Researcher: The target is U6 snRNA-associated Sm-like protein LSm6, from Basidiomycota.

Target sequence: MSSPEPQGEPQPVSGSPSEFLRNIVGKRVKVRIGSGVDYTGLLTCLDGYMNVALEQAEEWAGEVKTAAYGDCFLRGNNVLYISALEDL

Starting minibinder: SRRRLLYKIMMLMSPEQDEKAIKILKKMVQNGASRQELIDAAIKFMEKNGLKEAAEIMKELAKESGASGPITLKPGLDPSQELFQLLSQLVIN

Predicted starting complex, target first:
């Protein structure tokens, strides 16, 4: 008995990466870049190539905030992962 | 919105195109190019590279832009972010 439906087929188990990514638009996220830098901000746009648009974006080197950008665009080829910040 | 249109331009481009575009535009900034010269060069780059939709969006943004002030090169982690920041200064500010 597999997971259903909202994510397509048998469902590989549900929670496919694509559905996760669609479900986090509108939430605050952390985006890790290949260089090891993190960006945090409100995820406003995401596409199938992992291109990311953030609002209220801040740049972090480890635990040190190194910049605040307001708006930020991150090209998907540089993104290692995206994780939600506001989940309870 | 104007910001959403800029995002669409970026999503229509590739990392290689980002790098090529910013290389050209940065040199123009360093050489004192005007805001309009930079806008025109960005549009020309897009047209030459088969990015007709991006070029049309850029033309639309530039047509109604109230952007002003000095154009500065801001450091970014990679060419794509540098390009985004520069284009934002040109047409969103």
């Amino acid at each position: 008995m597999s997971s259903p439906e909202p994510q397509g087929e048998p469902q590989p188990v549900s929670g496919s990466p694509s559905e996760f990514l669609r479900n986090i638009v509108g939430k605050r996220v952390k985006v890790r870049i290949g260089s090891g830098v993190d960006y945090t901000g409100l995820l406003t746009c995401l596409d199938g190539y992992m291109n990311v648009a953030l609002e209220q974006a801040e740049e972090w080197a480890g635990e040190v905030k190194t910049a605040a950008y307001g708006d930020c665009f991150l090209r998907g080829n540089n993104v290692l992962y995206i994780s939600a910040l506001e989940d309870l | 919105s104007r910001r959403r249109l800029l995002y669409k331009i970026m999503m229509l481009m590739s990392p290689e195109q980002d790098e090529k575009a910013i290389k050209i535009l940065k040199k123009m900034v360093q050489n004192g190019a005007s805001r309009q010269e930079l806008i025109d060069a960005a549009i020309k780059f897009m047209e030459k590279n088969g990015l007709k939709e991006a070029a049309e969006i850029m033309k639309e943004l530039a047509k109604e832009s109230g952007a002003s002030g000095p154009i500065t090169l801001k450091p970014g982690l990679d060419p794509s972010q540098e390009l985004f920041q520069l284009l934002s200064q040109l047409v969103i500010n």

Modeller: Every structure and change in binding described here is a computed prediction, not a measurement.

Researcher: Binder Ser88, in helix 5, has no stable contact with the target. What does p.Ser88Lys do?

Modeller: The variant is a better predicted binder and becomes the template for further replacements. Lys88 forms a salt bridge with target Asp71, probably because lysine spans a gap that serine cannot.

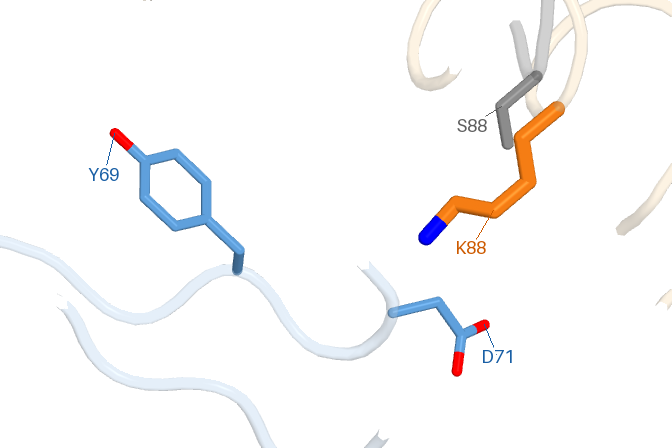
Replacement p.Ser88Lys near target Tyr69 and Asp71, with the old side chain gray, the new one orange and target residues blue. Only one of the repeated predictions is pictured each time, with dashes for its possible hydrogen bonds; the text counts only contacts that most of the models share.

Researcher: Binder Asp18, in helix 2, makes a salt bridge with target Arg75. What about p.Asp18Glu?

Modeller: It is far inferior by the score. The bridge survives, but binder Pro15 loses contact with target Asn77. The longer side chain may disturb the local spacing despite having the same charge.

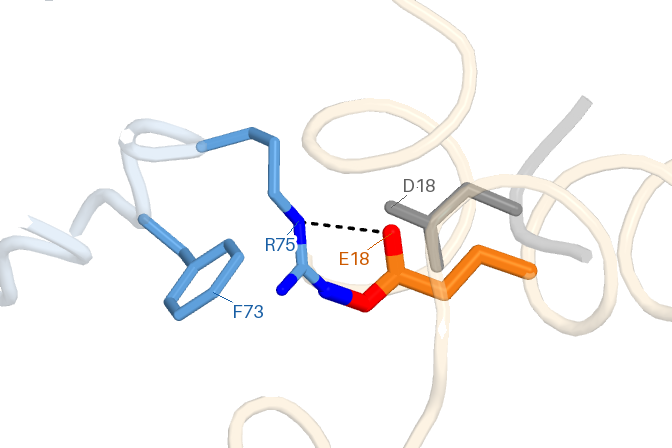
Replacement p.Asp18Glu beside target Phe73 and Arg75.

Researcher: Binder Met10, in helix 1, lies against target Phe73 and hydrogen-bonds through its backbone to target Arg75, which binder Ser80 also touches. How do p.Met10Tyr and p.Ser80Gln fare with p.Lys88Arg at the bridge to target Asp71?

Modeller: By the model, this variant is less likely to bind. Tyr10 and Arg88 keep the old partners, and Gln80 hydrogen-bonds to target Arg75. Some contacts appear elsewhere, but those with target Cys45 and Asn77 vanish, suggesting a shifted fit.

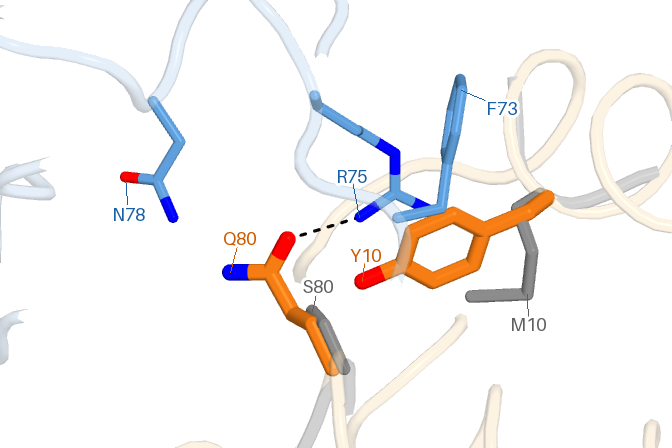
Replacements p.Met10Tyr and p.Ser80Gln near target Phe73, Arg75 and Asn78, with the old binder laid onto the new pose.

Researcher: In helix 5, Ser80 meets target Arg75, Gln81 grazes the surface around target Tyr39, and Phe84 covers target Asp71, Cys72 and Phe73. What follows from p.Ser80Gln, p.Gln81Lys and p.Phe84Thr?

Modeller: A much poorer predicted binder results, with no reliable placement on the target. Losing the aromatic ring is a plausible cause, though the replacements cannot be separated here.

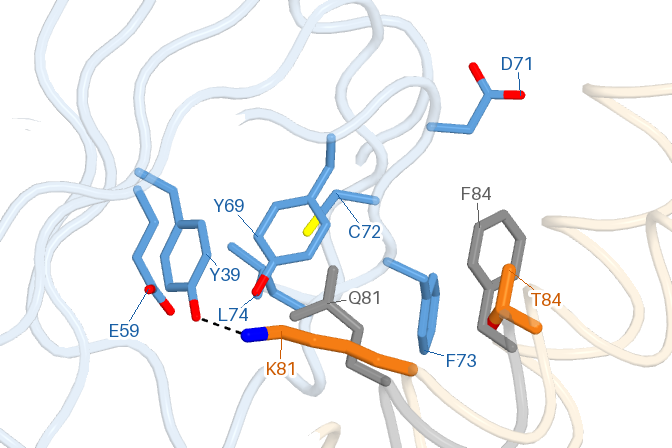
Replacements p.Gln81Lys and p.Phe84Thr with target Tyr39, Tyr69, Asp71 and Phe73.

Researcher: And p.Met10Asn alone, where methionine rests on target Phe73?

Modeller: The model finds it far less likely to bind and cannot settle on a pose. Short, polar asparagine is probably a poor substitute for methionine against an aromatic ring.

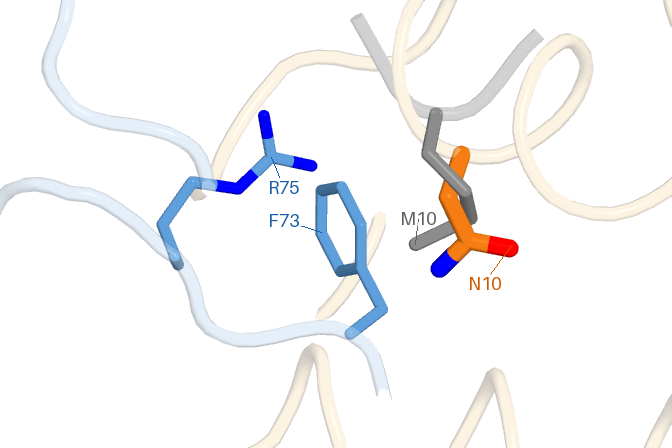
Replacement p.Met10Asn with target Phe73 and Arg75.

Researcher: Binder Gln85, in helix 5, hydrogen-bonds to the backbone of target Asp71. How does p.Gln85Leu compare?

Modeller: By the score, it is inferior. Leucine only brushes that aspartate, and its side chain cannot form the hydrogen bond, which likely explains the decline.

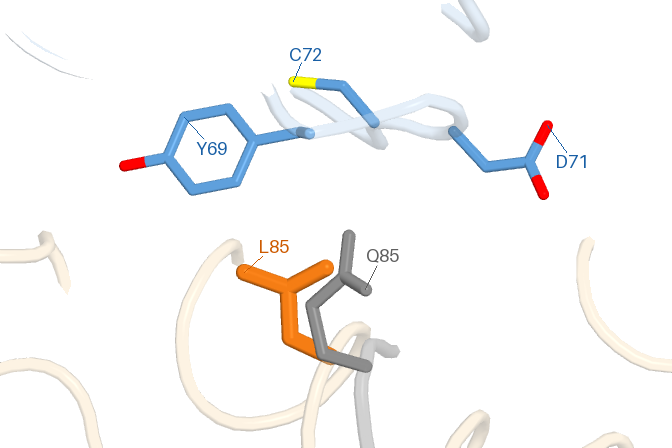
Replacement p.Gln85Leu near target Tyr69, Asp71 and Cys72.

Researcher: Binder Gln81 only skims target Tyr39, Tyr69, Cys72, Phe73 and Leu74. What does p.Gln81Leu give?

Modeller: It gives a better predicted binder, so Leu81 joins the template. Leucine nestles against both target tyrosines, whose rings seem to suit a nonpolar partner. Binder Gln85 also gains contact with target Tyr69, while Lys88 trades its salt bridge for a hydrogen bond to the backbone of target Asp71.

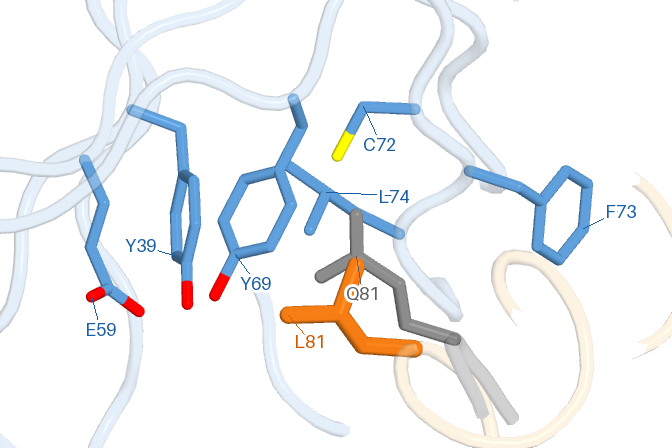
Replacement p.Gln81Leu among target Tyr39, Tyr69, Cys72 and Leu74.

Researcher: Binder Lys88 now hydrogen-bonds to the backbone of target Tyr69 and Asp71. What happens with p.Lys88Ser?

Modeller: The variant is much less likely to bind, by the model. Serine makes no lasting contact, supporting the idea that lysine's reach matters even without a salt bridge.

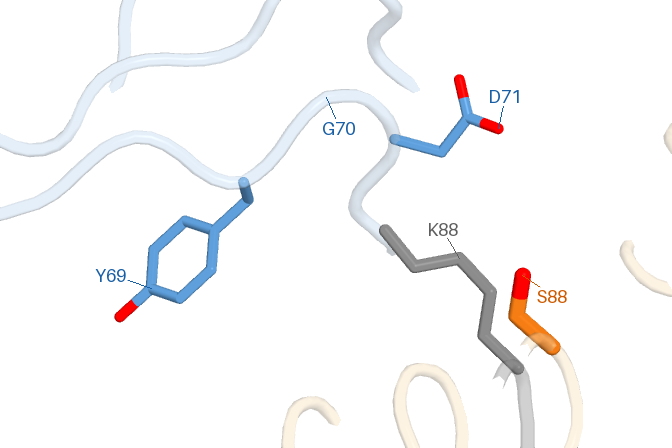
Replacement p.Lys88Ser opposite target Tyr69, Gly70 and Asp71.

Researcher: Binder Ile39, in helix 3, has no regular target partner, and loop residue Asp78 hydrogen-bonds to target Asn78. What of p.Ile39Val with p.Asp78Trp?

Modeller: The score is essentially unchanged, and the template stays. Trp78 lies against target Ile33 and Asn78 and hydrogen-bonds to target Tyr39. These gains may merely offset the lost hydrogen bond.

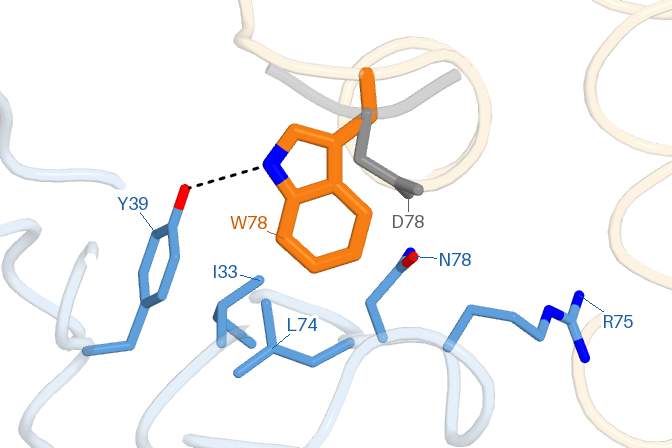
Replacement p.Asp78Trp near target Ile33, Tyr39 and Asn78.

Researcher: Binder Arg3, in helix 1, forms salt bridges with target Glu55 and Asp71. In the binder's loop, Lys74 touches target Tyr69 and Leu77 touches target Val37. How about p.Arg3Ile, p.Lys74Ile and p.Leu77Glu?

Modeller: Together they are superior by the score, and all enter the template. Ile3 rests on target Asp71 and Ile74 on target Tyr69. Glu77 meets target Ile33 and Val37 and hydrogen-bonds to target Ser35, although it sits near the like-charged target Glu59. The loop contacts may outweigh the lost bridges, but no single replacement can take the credit.

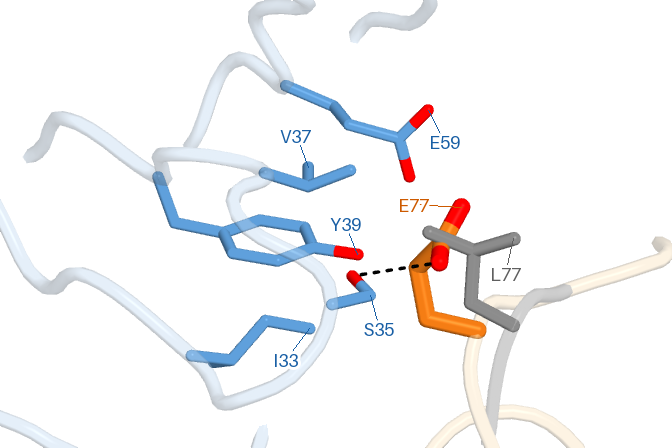
Replacement p.Leu77Glu near target Ile33, Ser35, Val37 and Glu59.

Researcher: Binder Leu81 contacts target Tyr39, Tyr69 and Cys72, while Phe84 spans target Asp71 to Phe73. What do p.Leu81Gln and p.Phe84His do?

Modeller: They make a far poorer predicted binder whose position is uncertain. Both put more polar groups into a largely nonpolar patch, and glutamine has already proved less favorable than leucine at binder position 81.

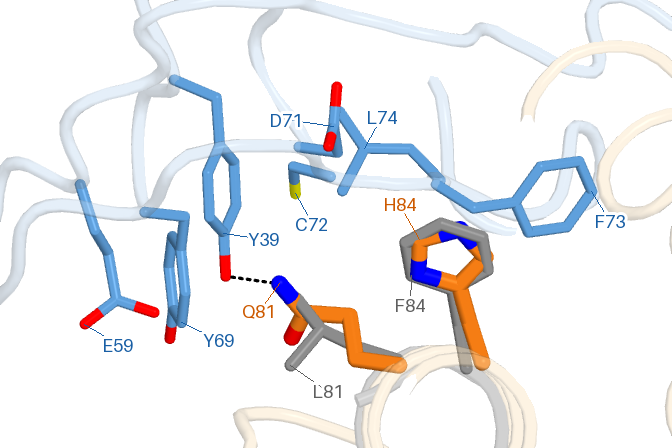
Replacements p.Leu81Gln and p.Phe84His with target Tyr39, Tyr69, Cys72 and Phe73.

Researcher: Binder Met10 sits on target Phe73, and loop residue Gly76 scarcely reaches target Tyr69. What about p.Met10Tyr with p.Gly76Lys?

Modeller: That pair is greatly inferior by the score, and no dependable pose emerges. Tyrosine may be too bulky, or the loop may need glycine's flexibility. Neither replacement is tested alone.

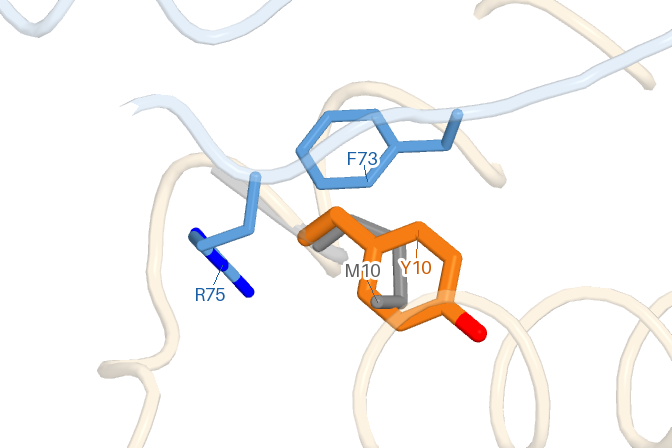
Replacement p.Met10Tyr near target Phe73 and Arg75, with the variant laid onto the earlier design's pose.

Researcher: Binder Asp78 hydrogen-bonds to target Asn78, and Phe84 lies along target Asp71 to Phe73. How do p.Asp78Gly and p.Phe84Ile fare?

Modeller: The model rates this variant far less likely to bind. Gly78 has no stable contact, Ile84 keeps only target Phe73, and binder Met11 leaves target Cys45. A branched side chain probably cannot cover the strand as a flat ring does, though the glycine may contribute.

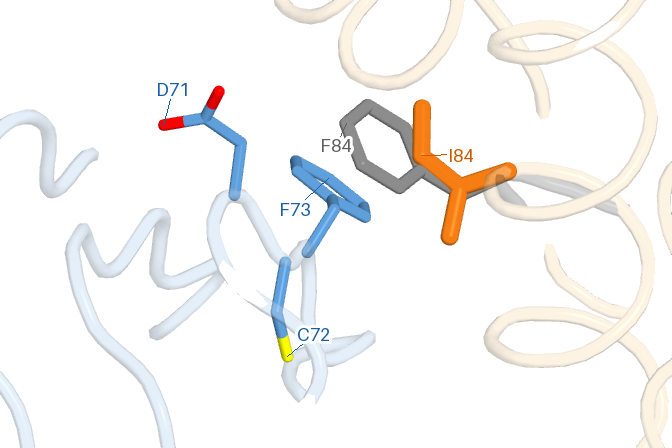
Replacement p.Phe84Ile beside target Asp71, Cys72 and Phe73.

Researcher: In helix 2, Pro15 touches target Arg75 and Asn77, and Asp18 pairs with that arginine. Binder Leu81 meets target Tyr39, Tyr69 and Cys72. What comes of p.Pro15Ser, p.Asp18Asn and p.Leu81Tyr?

Modeller: The result is a much poorer predicted binder that cannot be placed with confidence. Asparagine lacks the charge for the salt bridge, and tyrosine might crowd the target's rings, but each replacement's share is unknown.

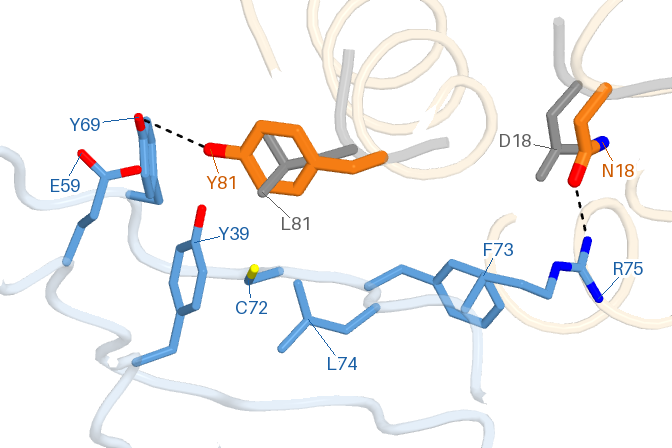
Replacements p.Leu81Tyr and p.Asp18Asn with target Tyr39, Tyr69 and Arg75.

Researcher: Binder Ile3 touches target Asp71, Gly76 grazes target Tyr69, and Lys88 bonds to the backbone of both. What about p.Ile3Val, p.Gly76Tyr and p.Lys88His?

Modeller: By the score, the variant is far inferior. Val3 keeps its partner, Tyr76 leans on target Tyr69, and His88 hydrogen-bonds to target Asp71. However, lysine's bonds to the backbone are gone, and binder Glu77 loses target Ile33, Ser35 and Val37. Either loss could matter.

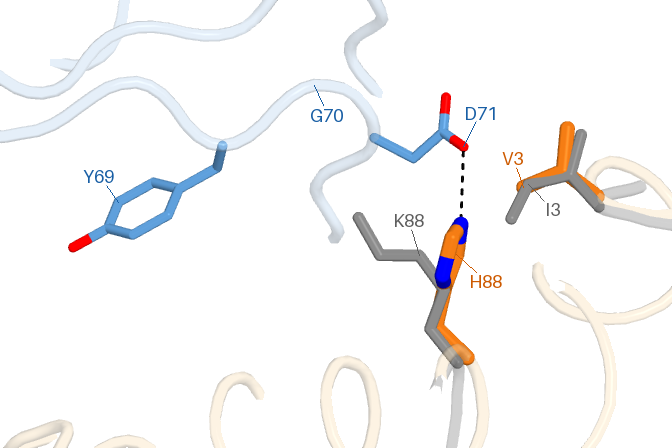
Replacements p.Lys88His and p.Ile3Val near target Tyr69, Gly70 and Asp71.

Researcher: What does p.Phe84Tyr alone do to the ring covering target Asp71, Cys72 and Phe73?

Modeller: It leaves the design much less likely to bind, by the model. Tyr84 keeps that packing and adds a hydrogen bond to target Asp71. Binder Ile3 loses that aspartate, and Lys88 switches from its backbone to a salt bridge. The hydroxyl may disrupt more than it adds.

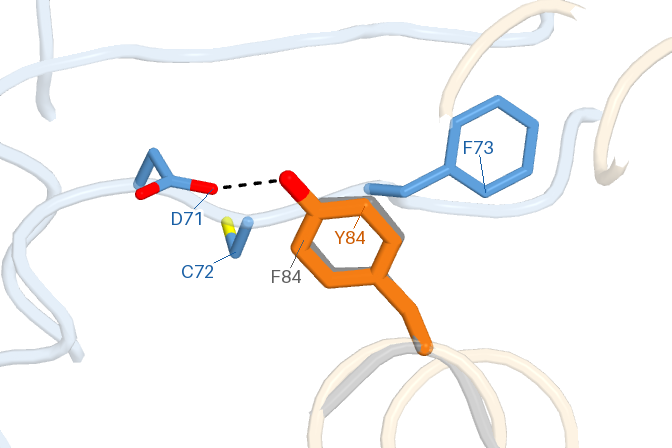
Replacement p.Phe84Tyr against target Asp71, Cys72 and Phe73.

Researcher: Binder Tyr7, in helix 1, touches target Ala53 and hydrogen-bonds to the backbone of target Leu54. In the binder's loops, Ser14 skims target Arg75 and Ile74 meets target Tyr69. How do p.Tyr7Lys, p.Ser14Tyr and p.Ile74Thr compare?

Modeller: They yield a poorer predicted binder. Lys7 keeps target Ala53 but bonds to target Thr44 instead, while Tyr14 and Thr74 contact much the same surface as before. Binder Glu77 again loses its partners, which, with the missing backbone bond, may explain the drop.

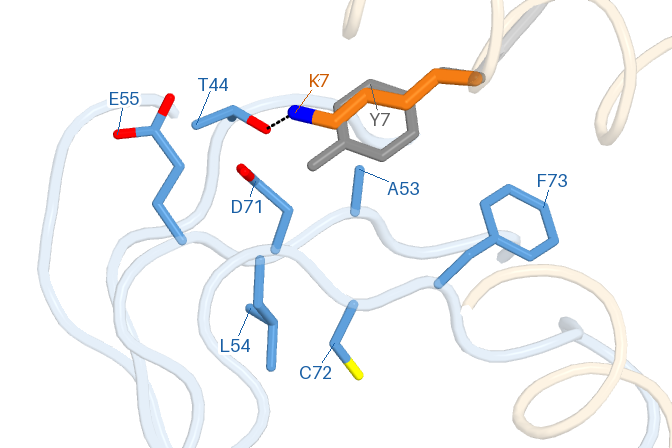
Replacement p.Tyr7Lys near target Thr44, Ala53 and Leu54.

Researcher: Binder Glu77 contacts target Ile33, Ser35 and Val37 near target Glu59, and Asp78 bonds to target Asn78. What happens with p.Glu77Asp and p.Asp78Glu?

Modeller: By the model, this variant is more likely to bind, and it becomes the template. Asp77 makes no persistent contact, while Glu78 takes over the packing against target Ile33 and the hydrogen bond to target Ser35. The swap may preserve those contacts while easing repulsion from target Glu59.

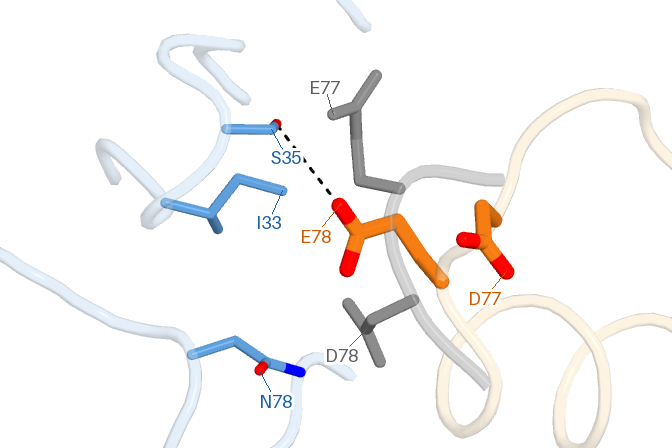
Replacements p.Glu77Asp and p.Asp78Glu near target Ile33, Ser35 and Asn78, with the old binder laid onto the new pose.

Researcher: Binder Tyr7 contacts target Ala53, Leu54 and Phe73, and Met10 contacts target Phe73 and Arg75. What of p.Tyr7Pro with p.Met10His?

Modeller: The pair is far inferior by the score. His10 retains methionine's partners, but Pro7 keeps only target Ala53. Binder Arg4 and Met11 find new contacts, while Glu78 loses its own. Proline may distort helix 1, though histidine could share the blame.

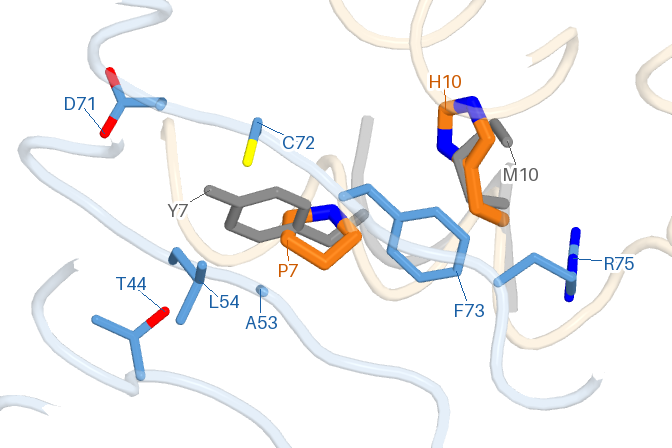
Replacements p.Tyr7Pro and p.Met10His near target Ala53, Leu54, Phe73 and Arg75.

Researcher: Which design is best overall?

Modeller: It is the template carrying p.Arg3Ile, p.Lys74Ile, p.Leu77Asp, p.Asp78Glu, p.Gln81Leu and p.Ser88Lys, a far better predicted binder than the start, with a confidently modelled interface.

Its sequence: SRIRLLYKIMMLMSPEQDEKAIKILKKMVQNGASRQELIDAAIKFMEKNGLKEAAEIMKELAKESGASGPITLIPGDEPSLELFQLLKQLVIN

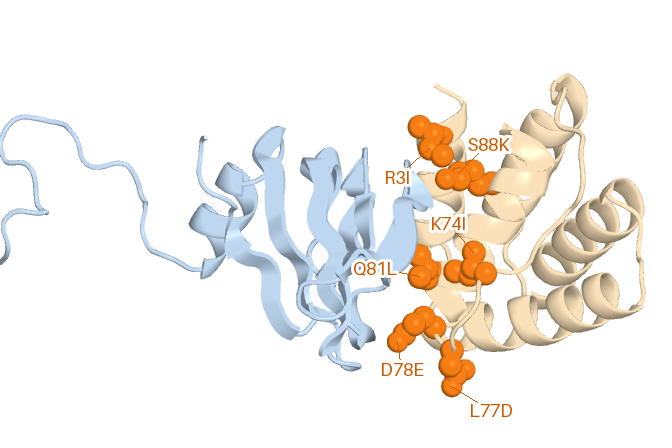
The whole final complex, with the target pale blue, the binder pale orange and side chains that differ from the start as orange spheres.

Researcher: What does this target want from a binder?

Modeller: The predictions favor close coverage of the target from Tyr69 to Arg75. In binder helix 5, single replacements support nonpolar Leu81 against target Tyr39 and Tyr69, the plain aromatic ring of Phe84 across target Asp71 to Phe73, and long hydrogen-bonding side chains, Gln85 and Lys88, reaching the target backbone. They also support flexible, nonpolar Met10 on target Phe73 and short, acidic Asp18 at target Arg75.

Evidence for the binder's Ile3, Tyr7, Pro15, Ile74, Gly76 and Glu78 is less direct, since it comes from combined replacements. The predictions argue against polar substitutes at binder positions 10, 81 and 84, a longer acid at 18, and giving up hydrogen bonds to the target backbone. Even a conservative replacement that keeps its own contacts can be disfavored when its neighbors lose theirs.